Design review of a nanobody against a bacterial RNase H type-1 domain-containing protein

The surface the binder covers on this bacterial RNase H type-1 domain-containing protein is made of two helical stretches, the loop between them and a little of a neighbouring strand. It mixes glycines with aromatic, aliphatic, polar and charged side chains.

Target sequence: MTPSKKSKAVIFIDGASRGNPGPSSAGVVIQDTNGKILKTLSKRIGKTTNNIAEYFGLIFALQEALKMKLTEVEIFTDSELLAKQYGGEYKVKDDLLKLLFPLIINLSEGFRKVTVSHVPRERNKLADEAANKALDEGFFL

Starting nanobody: QLQLVESGGGLVQAGGSMRLSCAASRNVRIYWRGWHRQAPGKQRELVAKIFISYEYYADSVKGRFTISRDNTKNTVYLQMNSLKVEDTAVYYCAATSPLGDPWYWGQGTQVTVSS

Predicted structure:
């Protein structure tokens, strides 16, 4: 299948933080259109807030999708704030989020289509598990 | 400073079509770009806006108007089809960003639909 035209994916993202601020991570689960898991990312971010971790989840998802040559991505998050800020419904006022927002938009321009939508937490379990796995593994080090 | 320059307005018969253009003086890819209109004696209303892959349309124009963008020219377009007399208004190009920028407005272009 050529990467330029038919490469679609469904992606779930989550940010986790042990404290706000506290040790933080992001989880990303990339699926094909049939729900088969293609890739899972579990990444530590350092000490930050939950909202920053959610933004990093989106950044990591977009970066990986570009590396996989995906051209259309439908991204789901249990962060209503992230989904509404990406869609332009909410303004971005936090200074650190303001720095990350242009990066997210620049990454999005590498795709034919990007959507970011809110889902209830119970529909985001795999991304939540991936994020927590990164934090749990770092705990012993 | 962001400057917005509208073009394409004029007189058209009901049922006809018209395309408005709005060029921005610099890169505005992170901005909501859109069109508002104001008919005589009425308040200014949002007609359509576009941000990334998101599009919004007022109910009164859904199915008749299409907003689009050409990022290489920093330009947005409003294609208006099946025009009605009640679409007669001054159309203003507008831009804002989710990062707290003020609203930027063009000077407006008159669209007159005659029956």
């Amino acid at each position: 299948m050529t990467p330029s035209k038919k490469s679609k994916a469904v992606i779930f993202i989550d940010g986790a933080s042990r404290g706000n601020p506290g040790p933080s991570s992001a989880g990303v689960v990339i699926q094909d259109t049939n729900g088969k898991i293609l890739k899972t990312l579990s990444k530590r971010i350092g000490k930050t807030t939950n909202n920053i971790a959610e933004y990093f989840g989106l950044i990591f998802a977009l970066q990986e999708a570009l590396k996989m040559k995906l051209t259309e991505v439908e991204i789901f998050t249990d962060s209503e704030l992230l989904a509404k800020q990406y869609g332009g419904e909410y303004k971005v006022k936090d200074d650190l989020l303001k720095l990350l927002f242009p990066l997210i938009i620049n990454l999005s321009e590498g795709f034919r289509k990007v959507t970011v939508s809110h889902v209830p937490r119970e529909r985001n379990k795999l991304a939540d598990e991936a994020a927590n796995k990164a934090l749990d593994e770092g705990f012993f080090l | 400073q962001l400057q917005l320059v509208e073009s394409g307005g004029g007189l058209v018969q009901a049922g006809g079509s018209m395309r408005l253009s709005c060029a921005a003086s610099r890169n505005v890819r992170i901005y909501w770009r859109g069109w508002h209109r104001q008919a005589p004696g009425k308040q200014r209303e949002l007609v359509a806006k576009i941000f990334i892959s998101y599009e919004y349309y007022a109910d009164s124009v859904k199915g008749r108007f299409t907003i689009s963008r050409d990022n290489t020219k920093n330009t947005v377009y409003l294609q208006m089809n099946s025009l009605k007399v009640e679409d007669t208004a001054v159309y203003y190009c507008a831009a804002t960003s989710p990062l707290g920028d003020p609203w930027y407005w063009g000077q407006g272009t008159q669209v007159t639909v005659s029956s």

The site runs from Q85 to V114 of the target. Numbering is sequential along each chain and follows no antibody scheme. Every structure and outcome described here is a model's prediction, and none comes from an experiment. Each step mutates the working design, meaning the best design so far, and is compared with it.

The first step is R29N in CDR1. The starting nanobody cannot be placed reliably on the target, so R29 has no contacts to describe. The variant comes out ahead in the prediction and becomes the working design. N29 rests against target I105 and E109, where a short, neutral side chain may fit more easily than arginine.

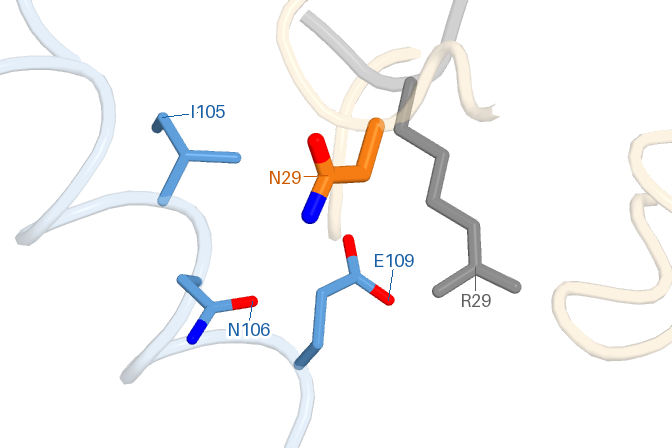
R29N, with the old side chain in gray, the new one in orange and target I105, N106 and E109 in blue. Only one of the repeated predictions is pictured each time, with dashes for its possible hydrogen bonds; the text goes by what most predictions agree on, which may be fewer bonds.

W32N replaces a CDR1 tryptophan that lies against target G87 and G88. This variant falls far behind, and W32 stays. No dependable binding arrangement remains. Glycines leave the backbone exposed, and a broad ring probably covers it in a way asparagine cannot.

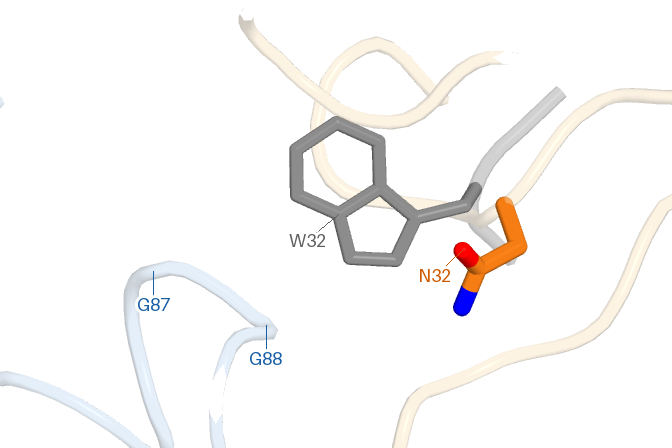
W32N beside target G87 and G88.

In CDR2, S53Q lengthens a serine that touches target K113 and hydrogen bonds to the backbone of V114. The prediction puts it far behind, so serine remains. The nanobody no longer docks convincingly, perhaps because glutamine needs more room beside the strand.

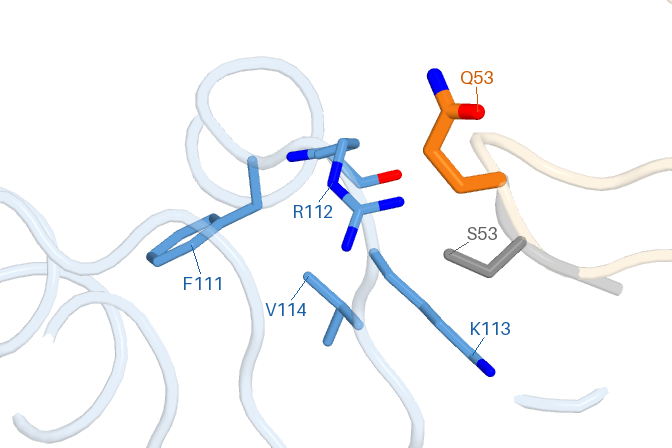
S53Q with target F111, R112, K113 and V114.

P98M+G100S alters CDR3, where P98 contacts target F101 and shares a backbone hydrogen bond with V92, and G100 grazes K91. The pair comes out ahead and is carried forward. M98 keeps proline's contacts and adds target G88 and K91, while S100 makes a backbone hydrogen bond to K91. Binder W32 also gains a hydrogen bond to the G88 backbone, and binder F51 settles against G87 and G88. Flexible methionine may seat the nanobody more closely on the loop, but neither mutation can be credited alone.

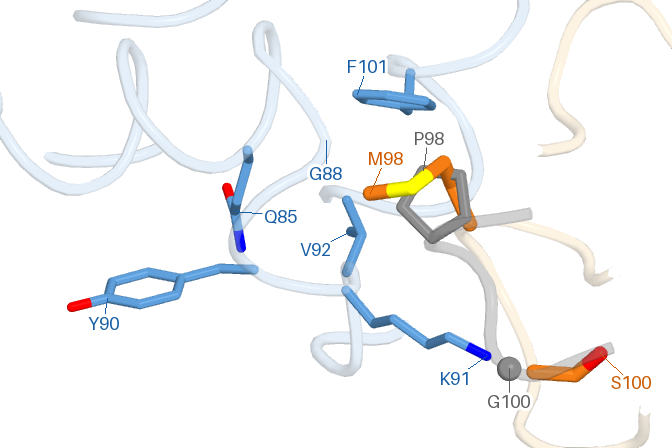
P98M+G100S among target Q85, G88, Y90, K91, V92 and F101.

S100R+D101E changes that serine, with its backbone bond to target K91, and an aspartate that just reaches the same lysine. The result is far behind, and both mutations are dropped. The binder's placement becomes uncertain. Arginine's bulk or positive charge near K91 could be responsible, though E101 may contribute.

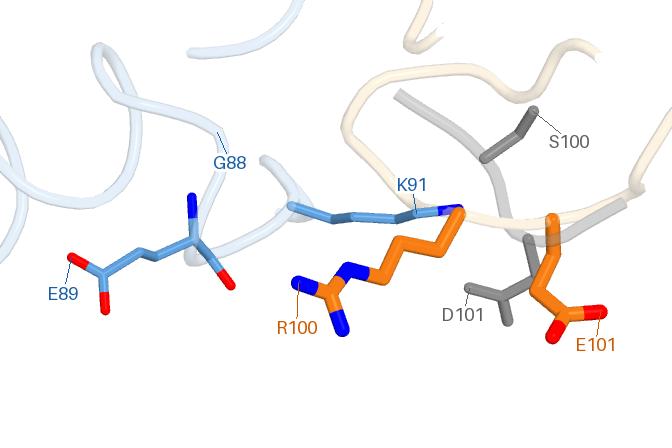
S100R+D101E laid onto the earlier design's pose, with target G88, E89 and K91.

S53R returns to the CDR2 serine, which now only brushes target V114. It lands far behind the working design and is discarded. R53 hydrogen bonds to the backbone of target F111 and R112, while binder N71 loses its hydrogen bond to E109. Together with S53Q, this suggests that long side chains fit poorly here even when they find partners.

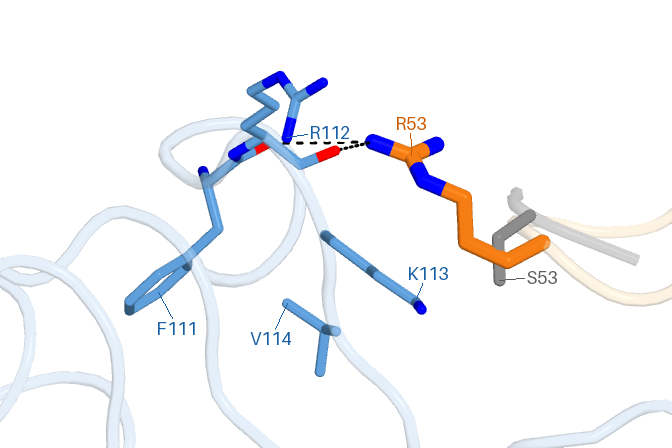
S53R next to target F111, R112, K113 and V114.

Y54N+Y56K replaces two CDR2 tyrosines: Y54 leans on target Y86 and G87, and Y56 has no consistent contact. This variant moves ahead in the prediction, and both mutations are kept. N54 touches G87 and hydrogen bonds to its backbone, while K56 finds no lasting partner. An amide plausibly suits the exposed backbone, although its effect is not separated from that of K56.

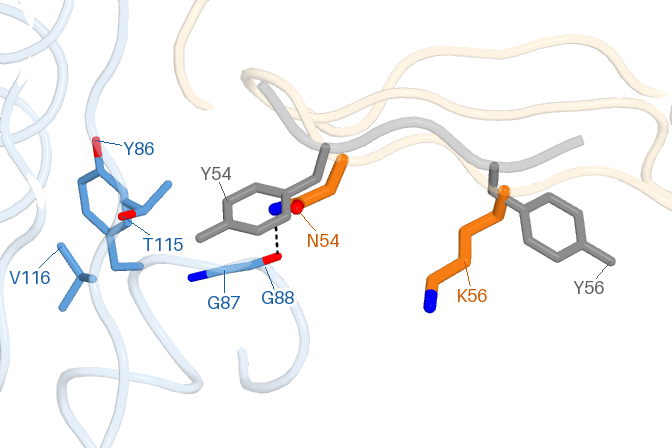
Y54N+Y56K with target Y86, G87, G88, T115 and V116.

N29R restores the original arginine where N29 now touches target I105 and hydrogen bonds to N106. The reversal comes out behind, leaving N29 in place. R29 contacts only E109, which suggests that asparagine is better sized to engage this helix.

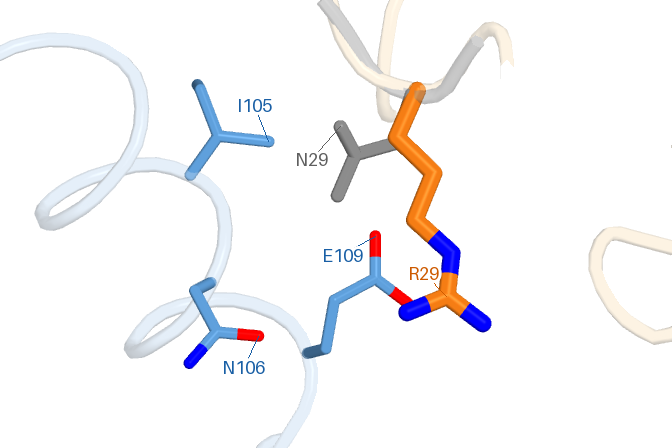
N29R near target I105, N106 and E109.

I30T+N54T changes a CDR1 isoleucine lying against target F101, P102 and I105, along with the asparagine bonded to the G87 backbone. The prediction places the pair behind, and neither is adopted. T30 keeps the same neighbours, while T54 loses the hydrogen bond and scarcely reaches G87. The cost could come from that lost bond, from poorer hydrophobic cover at position 30, or from both.

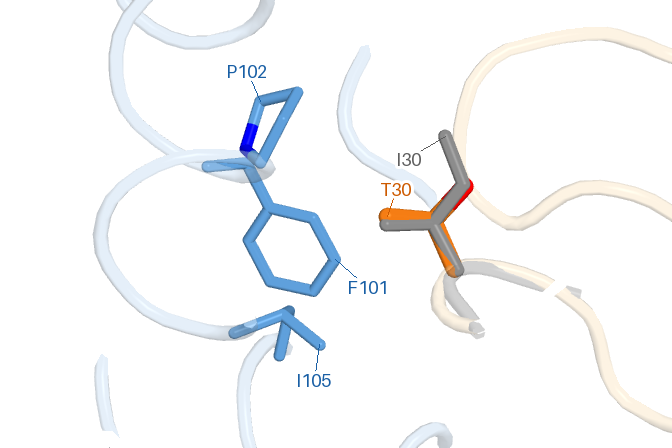
I30T against target F101, P102 and I105.

L99K puts a charge in place of a CDR3 leucine that nestles among target V92, K98, F101 and P102 and makes a backbone hydrogen bond to K98. It trails by a wide margin, so L99 stays. No reliable complex is modelled. Lysine is probably ill suited to a largely nonpolar patch already bordered by a positive charge.

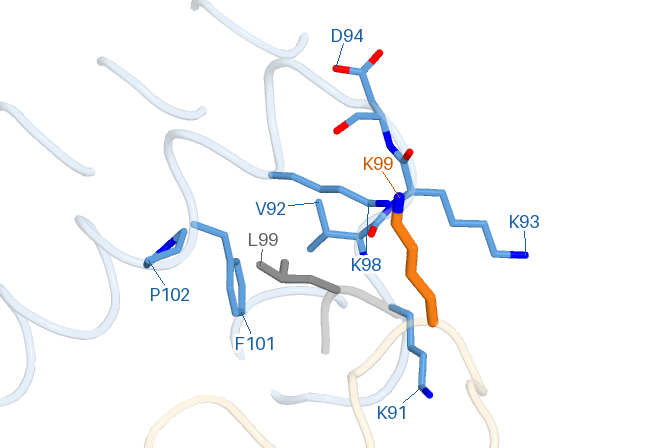
L99K laid onto the earlier design's pose, with target residues including V92, K98, F101 and P102.

I52R replaces a CDR2 isoleucine in contact with target Y86 and I105. Arginine comes out ahead and joins the working design. It gives up I105 but both lies against Y86 and hydrogen bonds to it, a plausible match for tyrosine's ring and hydroxyl. Binder N71 loses its bond to target E109, so that bond appears dispensable.

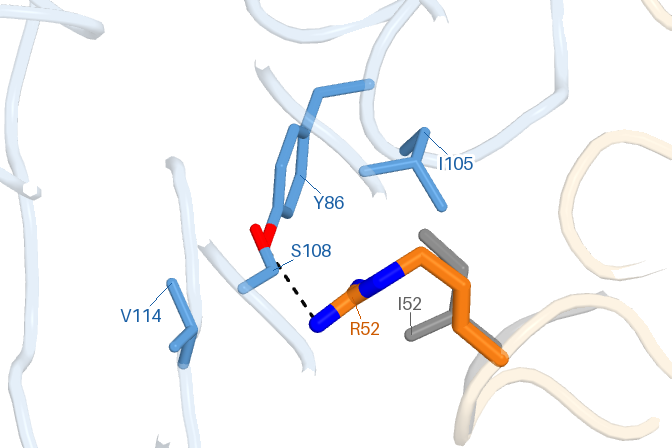
I52R with target Y86, I105, S108 and V114.

S100D introduces an acid where serine makes its backbone hydrogen bond to target K91. The two designs come out about level, and S100 is retained. D100 makes the same bond, as might be expected of a contact that runs through the backbone.

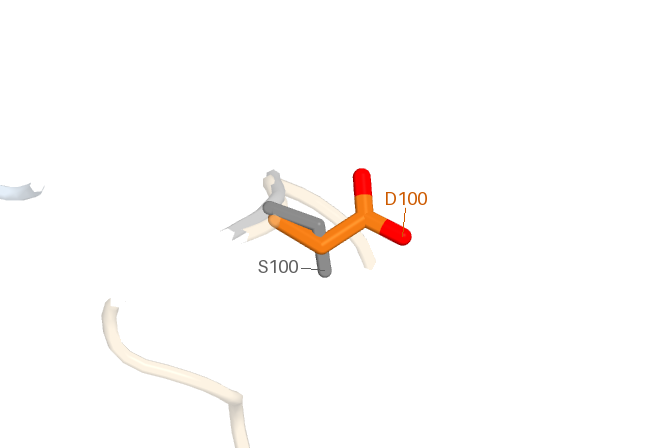
S100D, with no target residue close enough to be drawn.

M98D+D101S changes two CDR3 residues. M98 touches target Q85, G88, K91 and F101 and pairs with the V92 backbone, while D101 skims K91. The variant drops far behind and is set aside. It has no well-defined position on the target. Exchanging methionine's nonpolar reach for a short acid is a likely cause, though this step does not isolate it.

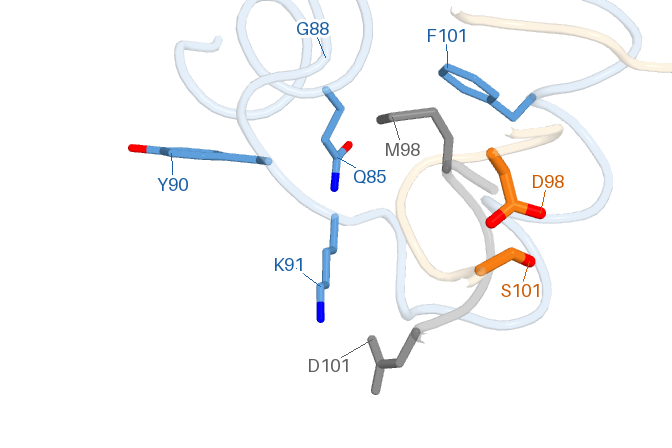
M98D+D101S with target Q85, G88, Y90, K91 and F101.

R52L removes the arginine that contacts and hydrogen bonds to target Y86. Leucine comes out behind, so R52 stays. L52 touches Y86 and I105, as isoleucine did, and binder N71 regains its bond to target E109. Both aliphatic residues trail arginine, which points to the value of the Y86 hydrogen bond.

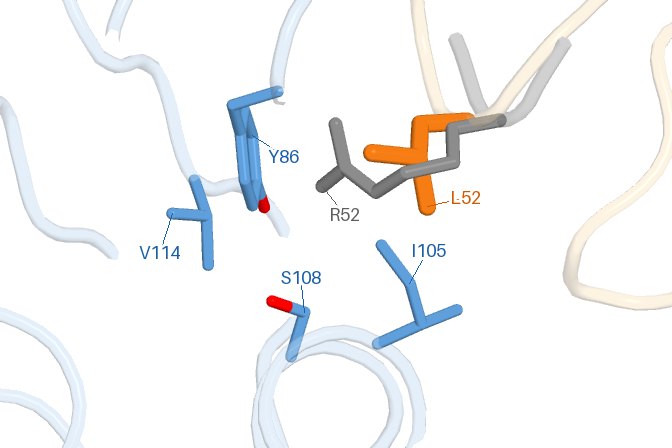
R52L beside target Y86, I105, S108 and V114.

M98E changes only the methionine that spans target Q85, G88, K91 and F101. The prediction leaves it far behind, and M98 remains. The nanobody again lacks a trustworthy placement. Since glutamate is close to methionine in length, burying a charge is the more likely problem.

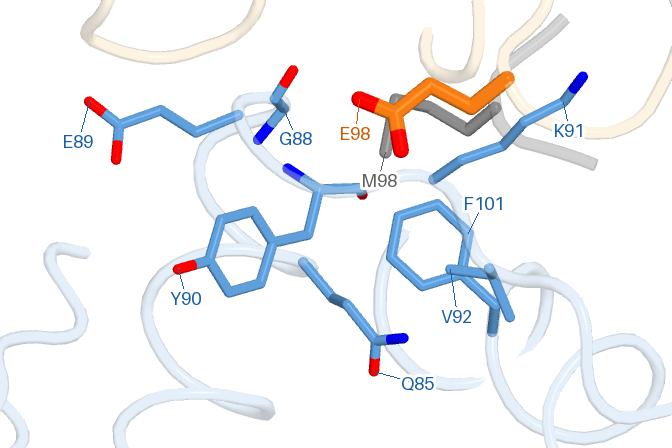
M98E among target residues including Q85, G88, E89, K91 and F101.

N29R+T96E places opposite charges near target E109 and K91. At this point N29 touches I105 and E109 and hydrogen bonds to N106 and E109, while T96 in CDR3 hydrogen bonds to K91. The pair ends up behind and is not kept. R29 forms a salt bridge with E109 and E96 forms one with K91, but the I105 and N106 contacts go, as does the backbone bond from binder S100 to K91. The new ion pairs apparently do not repay what they displace.

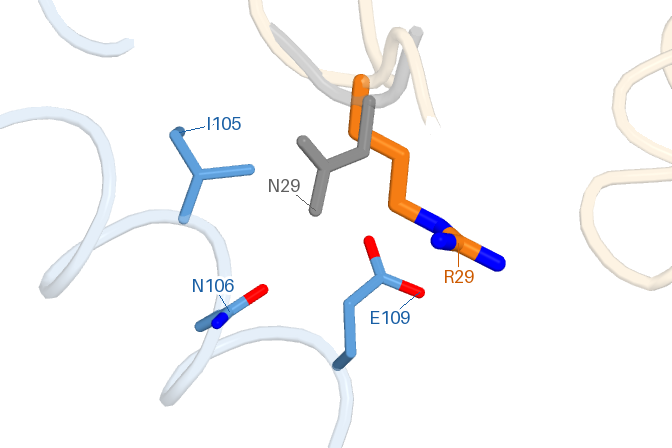
N29R with target I105, N106 and E109.

F51L replaces a CDR2 phenylalanine that covers target G87, G88 and F101. It comes out far behind, and F51 is retained. L51 loses F101 and only skims the glycines, while the hydrogen bond from binder R52 shifts to the backbone of Y86. Hydrophobicity alone seems insufficient without the ring's reach and flat face.

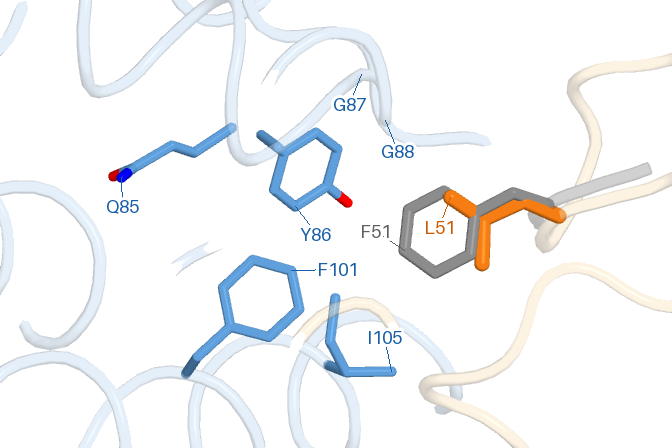
F51L near target Q85, Y86, G87, G88, F101 and I105.

The best design overall carries R29N+I52R+Y54N+Y56K+P98M+G100S. It comes out far ahead of the start in the prediction, and its interface is modelled with confidence.

Final nanobody: QLQLVESGGGLVQAGGSMRLSCAASRNVNIYWRGWHRQAPGKQRELVAKIFRSNEKYADSVKGRFTISRDNTKNTVYLQMNSLKVEDTAVYYCAATSMLSDPWYWGQGTQVTVSS

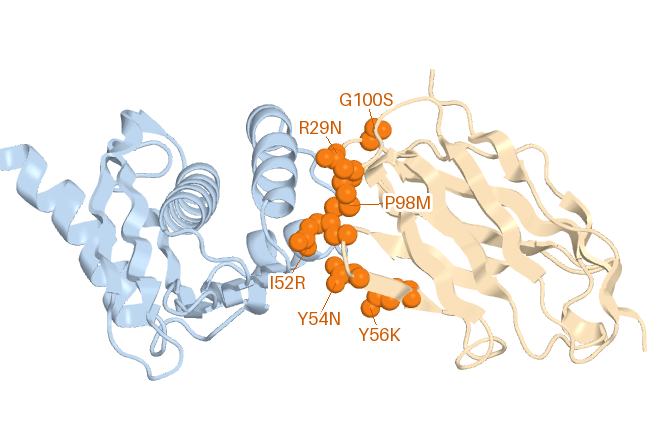
The whole final complex, with the target in pale blue, the binder in pale orange and the side chains that differ from the start as orange spheres.

The predictions favor a binder that covers target G87 and G88 with aromatic rings, here W32 and F51, and surrounds target F101 with nonpolar side chains, here I30, F51, M98 and L99. Around that core they favor well-placed hydrogen bonds: from binder N29 to N106 and E109, from R52 to Y86 and, on less direct evidence, from N54 to the G87 backbone and from T96 to K91. The CDR3 backbone adds bonds to target K91, V92 and K98. Binder position 53 does best as a small serine, and position 100 accepts serine or aspartate.

The predictions argue against removing either ring, putting an acid at binder position 98 or a lysine at 99, lengthening position 53, or combining R100 with E101. They also disfavor arginine at position 29, even in a variant where it forms a salt bridge.